# An antibody Fv against a Fusobacterium FecR C-terminal domain-containing protein

The target, a FecR C-terminal domain-containing protein from Fusobacterium, has the sequence: MKRFTLTIFLILNTLIFSSALNRDIDIIDMPLHEVLAVLSKETGKNLICSKEAKDIVIDTYFNKGEDVNSVLQFLAETYDLSLKKENNTTIFIK

The starting Fv, numbered sequentially along each chain (H: heavy, L: light; target residues take no prefix), is: VH: QVQLVQSGAEVKKPGASVKVSCKASGYTFTDYNMNWVRQAPGQGLEWIGVIDPEDGRIWLDQKFKDRVTITVDKSTSTAYMELSSLRSEDTAVYYCARRTETTTALEYWGQGTLVTVSS VL: EIVLTQSPATLSLSPGERATLSCRASESASFYGSPDMNWFQQKPGQPPKLLIHANSILASGVPSRFSGSGSGTDFTLTISSLEPEDFAVYFCQQKHFYQLTFGGGTKVEIK

Here is the predicted structure of the unmutated complex.
Amino acid sequence: MKRFTLTIFLILNTLIFSSALNRDIDIIDMPLHEVLAVLSKETGKNLICSKEAKDIVIDTYFNKGEDVNSVLQFLAETYDLSLKKENNTTIFIK
Amino acid sequence: QVQLVQSGAEVKKPGASVKVSCKASGYTFTDYNMNWVRQAPGQGLEWIGVIDPEDGRIWLDQKFKDRVTITVDKSTSTAYMELSSLRSEDTAVYYCARRTETTTALEYWGQGTLVTVSS
Amino acid sequence: EIVLTQSPATLSLSPGERATLSCRASESASFYGSPDMNWFQQKPGQPPKLLIHANSILASGVPSRFSGSGSGTDFTLTISSLEPEDFAVYFCQQKHFYQLTFGGGTKVEIK
């Protein structure tokens, strides 16, 4: 019970780090492929884009504690991109 | 048409400060960040920093972190760059610049402001 | 931090000759590709003028004798046949994450 509870807590803490931003993130006139590199590092998710989308210039801001899936959806909607999830990878498609 | 019009030339003594203005027209001022770049006589171009005019957030090259302040006045569509503790090596032409609509390239440049720091 | 190294520092040529200007980035691109290279022309007393953005796309009004190429760490600006107005200084520029960086310039001068 308590060891199982501790294991769940550690798993949940890992999910919390990958499920919410740990810091504010400023994106200043940055091509999408670099934005995805920043977000990949912060979230532990594998984030990539199509060749046609890689150089779309992004300027935005994300607050600490925002839900990662909401951040990805906001980014896609704001810049008119589609998301495709394949296993542990999310692909931004123009 | 996009225009960036800068304040006039300045002559300063070492240790003083200078504040250069850049008035933007021909576009929505808050839609694009404003960059500051300088060029010493006979030298190359050196990026100083950038401001997001919507909320005033700035990013500076490490070299300038402690001496440069970048601000905006949204009501006049004007950006400002202030460089303090001037030295003779700060003698340069100072430019404001804005990117293209679609890439990171700096397409629109002010006419430049010569700042001369006399020894 | 990215350093852009332009070579040669000076290129002495005659009108009608081909100019080849090199820009080398100190770091290669991430897994997702390299930052785009931009190229500028500057004449004395004038601000820089954008010639090429996104490695190879000509800016508006730039003659087709200008072309850009390259990827990774090595980029080239080519002027296929020099005109009198092309004798100027040329700068390369990249933006990599939060940092915007220029090369030291190549001066193209009349031989």

All structures and binding effects here are computed, not measured, and may be mistaken.

## CDR-H2 and its neighbours

The first step, H:D52K/H:W59H/H:T104V, comes out ahead in the prediction and becomes the working design. H:Asp52 sat close to the like-charged Asp59, whereas lysine forms a salt bridge with Asp26, hydrogen-bonds to the backbone of Ile27 and Thr60, and packs against Ile28. H:His59 keeps the tryptophan's contact with Ile28, and H:Val104 rests on Val57, which threonine only grazed. Relief of charge repulsion plausibly helps, although the three effects cannot be separated.

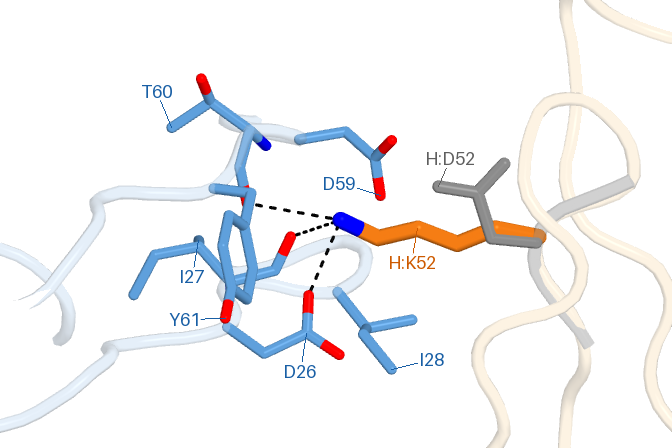
H:D52K near target residues Asp26, Ile28 and Asp59, with the old side chain gray, the new one orange and the target's residues blue. Each close-up shows one of several predicted models, with close polar atoms joined by dashes; the discussion ignores those that don't recur across predictions.

L:Y32K/L:H96D also comes out ahead and is carried forward. L:Lys32 gives up the tyrosine's packing on His33, and L:Asp96 brushes Met30 where histidine brushed Glu34, so local contacts do not explain the gain. Elsewhere, H:Lys52 turns from Asp26 to Asp59, and H:Arg57 gains a salt bridge with Asp59.

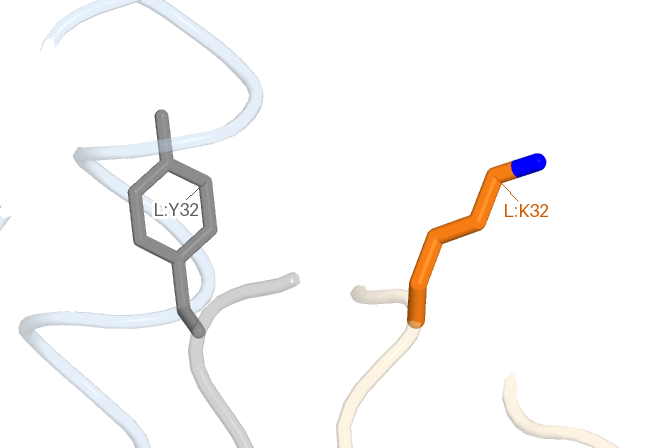
L:Y32K, with the old binder laid onto the new pose and no target residue close enough to draw.

With H:R57H/L:D96L, the prediction falls behind the working design. H:Arg57 bridged both Asp26 and Asp59 and packed against Ile28; the shorter, mostly neutral histidine keeps only a hydrogen bond to Asp26. L:Leu96 makes no lasting contact, leaving the lost salt bridges as the likelier cause.

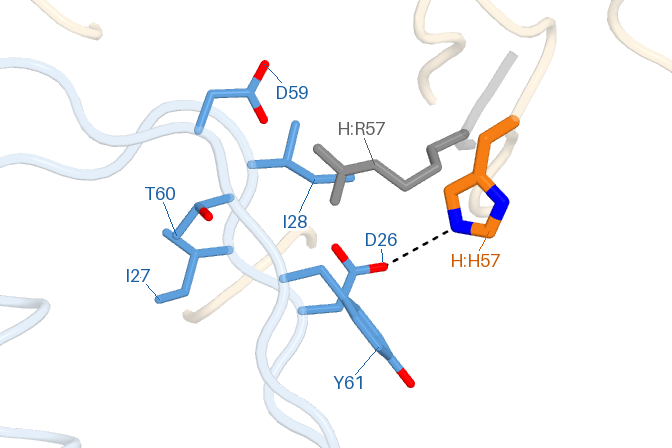
H:R57H among target residues including Asp26, Ile28 and Asp59.

H:K52A/H:V104T comes out far behind. Alanine loses the lysine's salt bridge with Asp59 and offers nothing in exchange. H:Val104 by now covers Asp29, Met30, Pro31 and Val57, while the more polar threonine holds only Met30 and Val57. Either loss could matter.

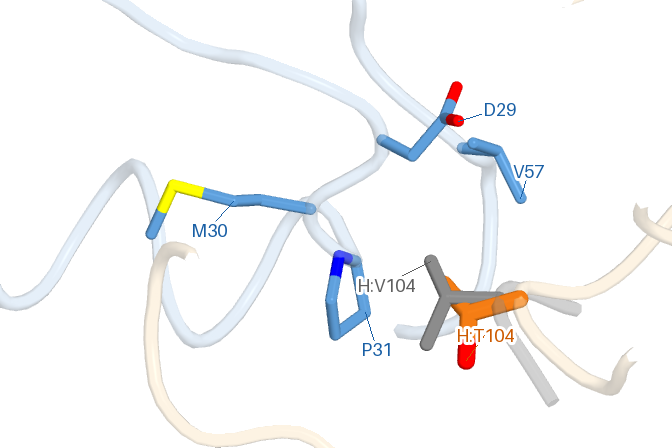
H:V104T beside target residues Asp29, Met30, Pro31 and Val57.

## The light-chain loops

The next step, H:H59W/L:D36Y, lands far behind in the prediction. Tryptophan still packs on Asp26 and Ile28 but lacks the hydrogen bond from H:His59 to Asp26. L:Asp36 hydrogen-bonded to His33 and, through backbone, to Glu34, despite the nearby negative charges of Glu34 and Asp55. Tyrosine instead bonds to Lys54 and Asp55. The pose shifts and H:Arg57 loses its bridge to Asp59, suggesting that the larger rings are accommodated at the expense of CDR-H2.

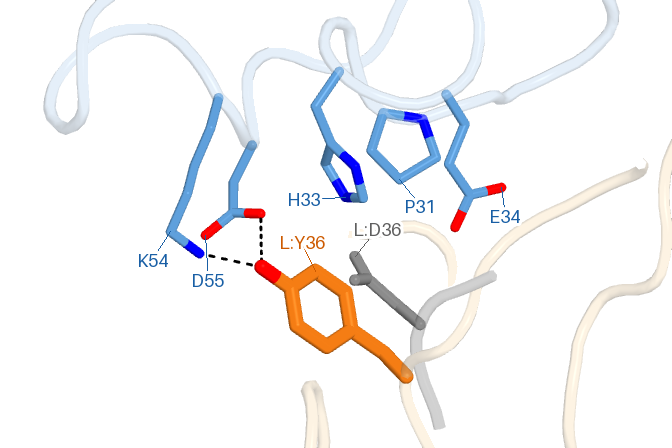
L:D36Y with target residues His33, Glu34, Lys54 and Asp55.

L:S30M/L:Y98G comes out behind. Serine grazed Val38, and methionine adds only glancing contact with Arg23 and Lys41. Glycine removes the light touch of L:Tyr98 along Arg23 to Asp26, and neighbouring L:Phe97 loses Ile27 and Val35. A more flexible CDR-L3 may be responsible.

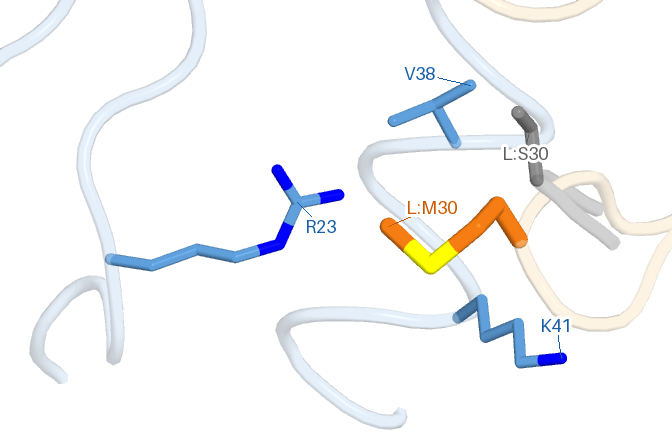
L:S30M near target residues Arg23, Val38 and Lys41.

H:E107L/L:F97L moves ahead in the prediction and becomes the working design. L:Leu97 keeps the phenylalanine's packing on Ile25, Ile27 and Met30 while releasing Val35 and Val38, and L:Tyr98 settles against Asp26. H:107 has no steady target contact before or after. Leucine may fit the hydrophobic patch more easily, or removing a negative charge may suit this acidic surface.

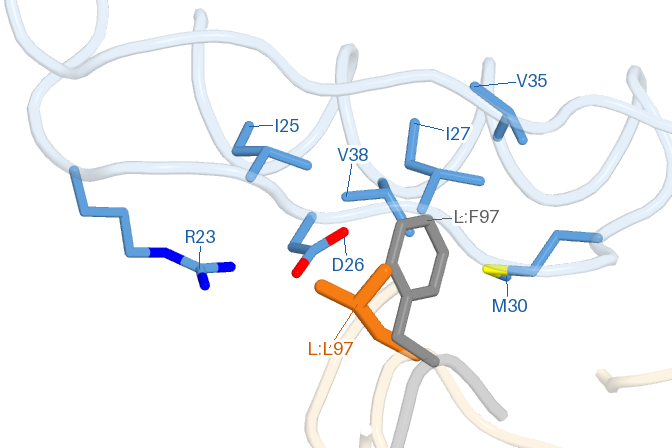
L:F97L among target residues including Ile25, Ile27, Met30, Val35 and Val38.

## CDR-H3 and the hydrophobic patches

H:K52D/H:H59W/H:V104T, which reverses the first step, comes out far behind, with no reliable pose to inspect. The working design relies on these positions for a salt bridge to Asp59, hydrogen bonds to Asp26 and packing around Val57. The result supports the three residues as a group without ranking them.

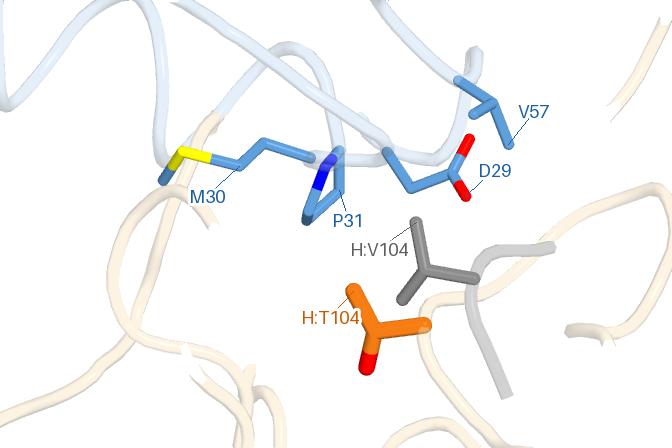
H:V104T, with the variant laid onto the earlier design's pose, beside target residues Asp29, Met30, Pro31 and Val57.

The prediction puts H:T103L/H:V104I/L:L97F far behind as well. H:Leu103 packs against the charged Asp55, a poor partner for a hydrocarbon side chain, where threonine merely skimmed Val57. H:Ile104 reaches the same residues as valine. L:Phe97 trades Ile25 and Ile27 for Val38, and L:Tyr98 loses its hold on Asp26, so the added bulk seems to disturb existing contacts.

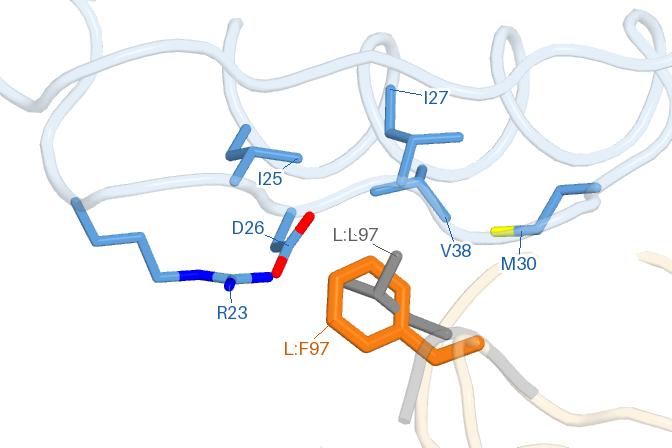
L:L97F with target residues Ile25, Asp26, Ile27, Met30 and Val38.

H:T102S/L:D36L/L:L97F likewise falls far behind. H:Ser102 stays as marginal as threonine, and L:Phe97 this time keeps the leucine's partners while adding Val38. L:Leu36 packs on Pro31 and His33, but the hydrogen bonds to His33 and Glu34 disappear, as do backbone bonds from L:Ala29 to Lys41 and L:Tyr98 to Asp26. These bonds may be worth more than relief of the repulsion around L:Asp36.

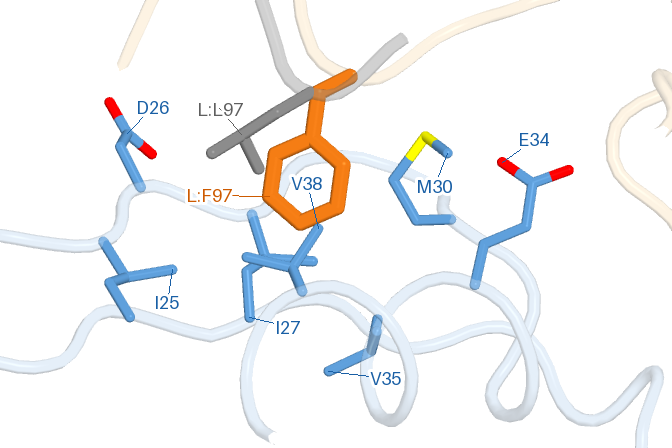
L:L97F among target residues including Ile25, Ile27, Met30, Glu34 and Val38.

## The strands and the helix

H:V50F/L:S30D comes out far behind. H:Phe50 packs on Ile28 as valine did, but H:Arg57 loses its packing on Asp26 and Ile28, and H:Lys52 its packing on Asp59, which suggests crowding. L:Asp30 remains peripheral, forming no salt bridge with nearby Arg23 or Lys41.

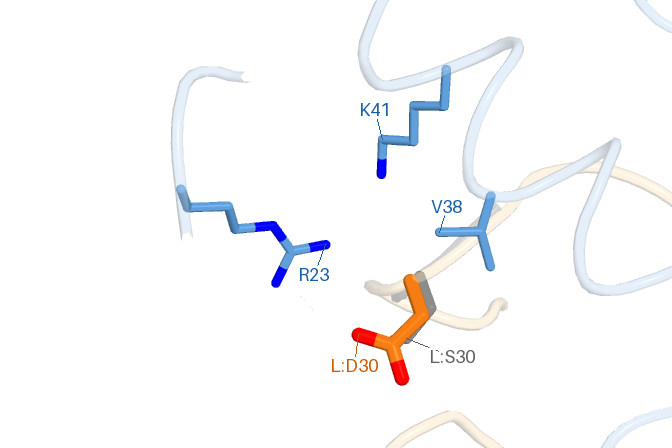
L:S30D near target residues Arg23, Val38 and Lys41.

For H:R57S/L:L97P, the prediction is again far behind. Serine forfeits the arginine's two salt bridges and its packing on Asp26, Ile28 and Tyr61. Proline keeps Met30 and reaches Val38, but leaves Ile25 and Ile27. Both chains thus lose contact with the same target strand.

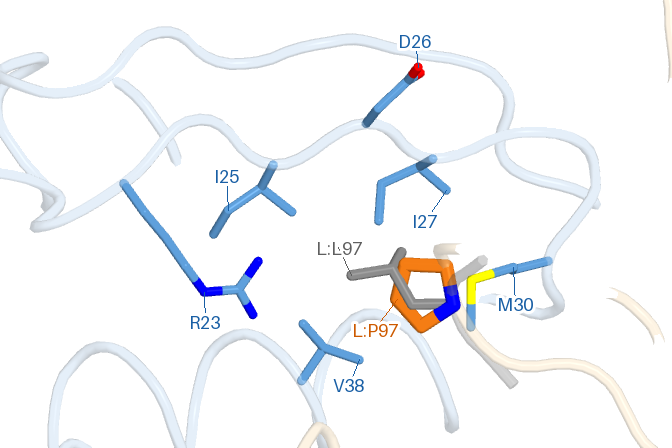
L:L97P with target residues Ile25, Ile27, Met30 and Val38.

L:F31W/L:L97F comes out behind. L:Phe31 lay against Glu34, Ala37 and Val38 on the helix, whereas tryptophan finds no steady contact, and the L:Ala29 bond to Lys41 is lost. L:Phe97 adds Val35 and Val38 to the leucine's partners; the two larger rings may compete for space near Val38.

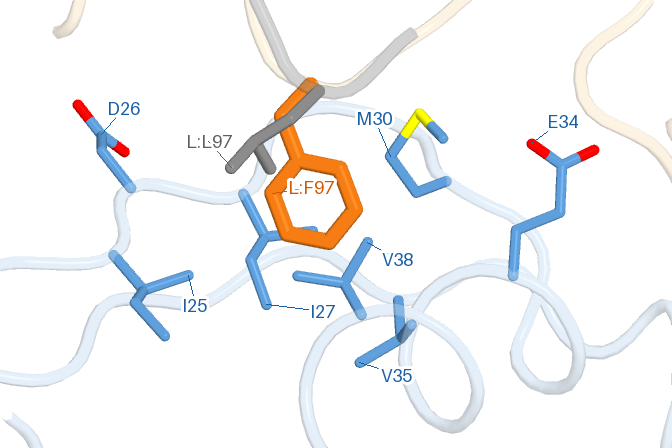
L:L97F among target residues including Ile25, Ile27, Met30, Val35 and Val38.

H:K52V/L:F31W also trails in the prediction. Here tryptophan keeps the helix contacts and adds Met30, while H:Val52 exchanges the salt bridge with Asp59 for packing on Ile28. That packing may partly compensate, since the setback is smaller than in the step containing H:K52A, although the accompanying changes differ.

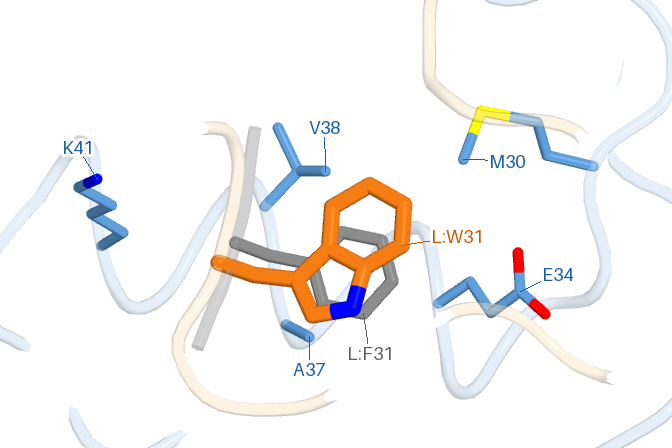
L:F31W beside target residues Met30, Glu34, Ala37, Val38 and Lys41.

H:K52P/H:R99K/L:D96E comes out far behind and yields no dependable pose. Proline removes the charge facing Asp59 and may distort CDR-H2. Lysine retains the charge of H:Arg99, which bridged Asp29 and packed on Val57, but lacks its broad guanidinium group. L:Asp96 only brushed Met30. No single change can be blamed.

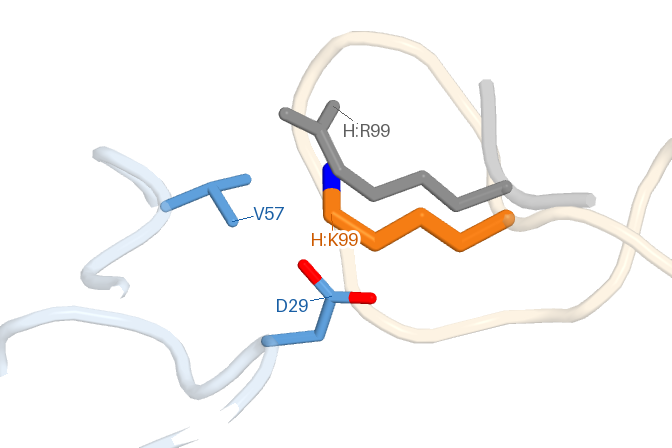
H:R99K, with the variant laid onto the earlier design's pose, near target residues Asp29 and Val57.

## What the target asks of a binder

The best design carries H:D52K/H:W59H/H:T104V/H:E107L/L:Y32K/L:H96D/L:F97L. It comes out far ahead of the start in the prediction, with a confidently modelled interface.

Its sequence is: VH: QVQLVQSGAEVKKPGASVKVSCKASGYTFTDYNMNWVRQAPGQGLEWIGVIKPEDGRIHLDQKFKDRVTITVDKSTSTAYMELSSLRSEDTAVYYCARRTETTVALLYWGQGTLVTVSS VL: EIVLTQSPATLSLSPGERATLSCRASESASFKGSPDMNWFQQKPGQPPKLLIHANSILASGVPSRFSGSGSGTDFTLTISSLEPEDFAVYFCQQKDLYQLTFGGGTKVEIK

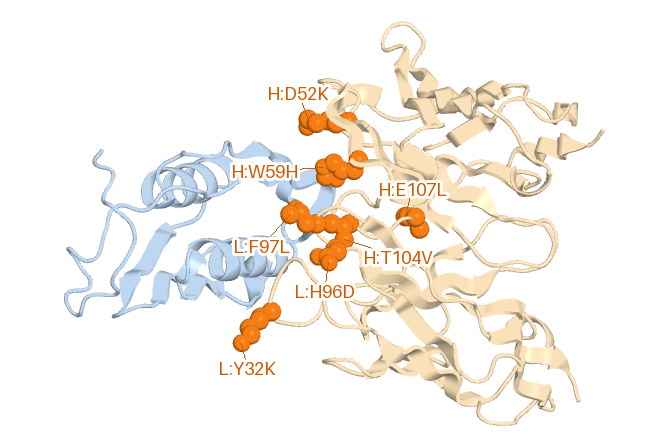
The final complex, with the target pale blue, the binder pale orange and side chains that differ from the start as orange spheres.

Because changes were always made in groups, the preferences at individual positions are inferences. The predictions favor long, positive side chains facing the target's aspartates: H:Lys52 at Asp59, H:Arg57 at Asp26 and Asp59, and H:Arg99 at Asp29. Hydrogen bonds complete this network, from H:His59 and L:Tyr98 to Asp26, from H:Asn33 to Asp29 and Asp59, and from L:Lys95 to the backbone of Ile28.

For the hydrophobic patches, they favor moderate aliphatic side chains: H:Val50 on Ile28, H:Val104 against Met30, Pro31 and Val57, and L:Leu97 against Ile25, Ile27 and Met30. Along the helix, they favor retaining L:Phe31 for packing and L:Asp36 for hydrogen bonding, despite its acidic neighbours.

They argue against an acid at H:52, loss of positive charge at H:52 or H:57, glycine or proline in the contacting loops, and larger rings at H:50, H:59, L:31, L:36 or L:97, where extra bulk repeatedly coincides with lost contacts elsewhere.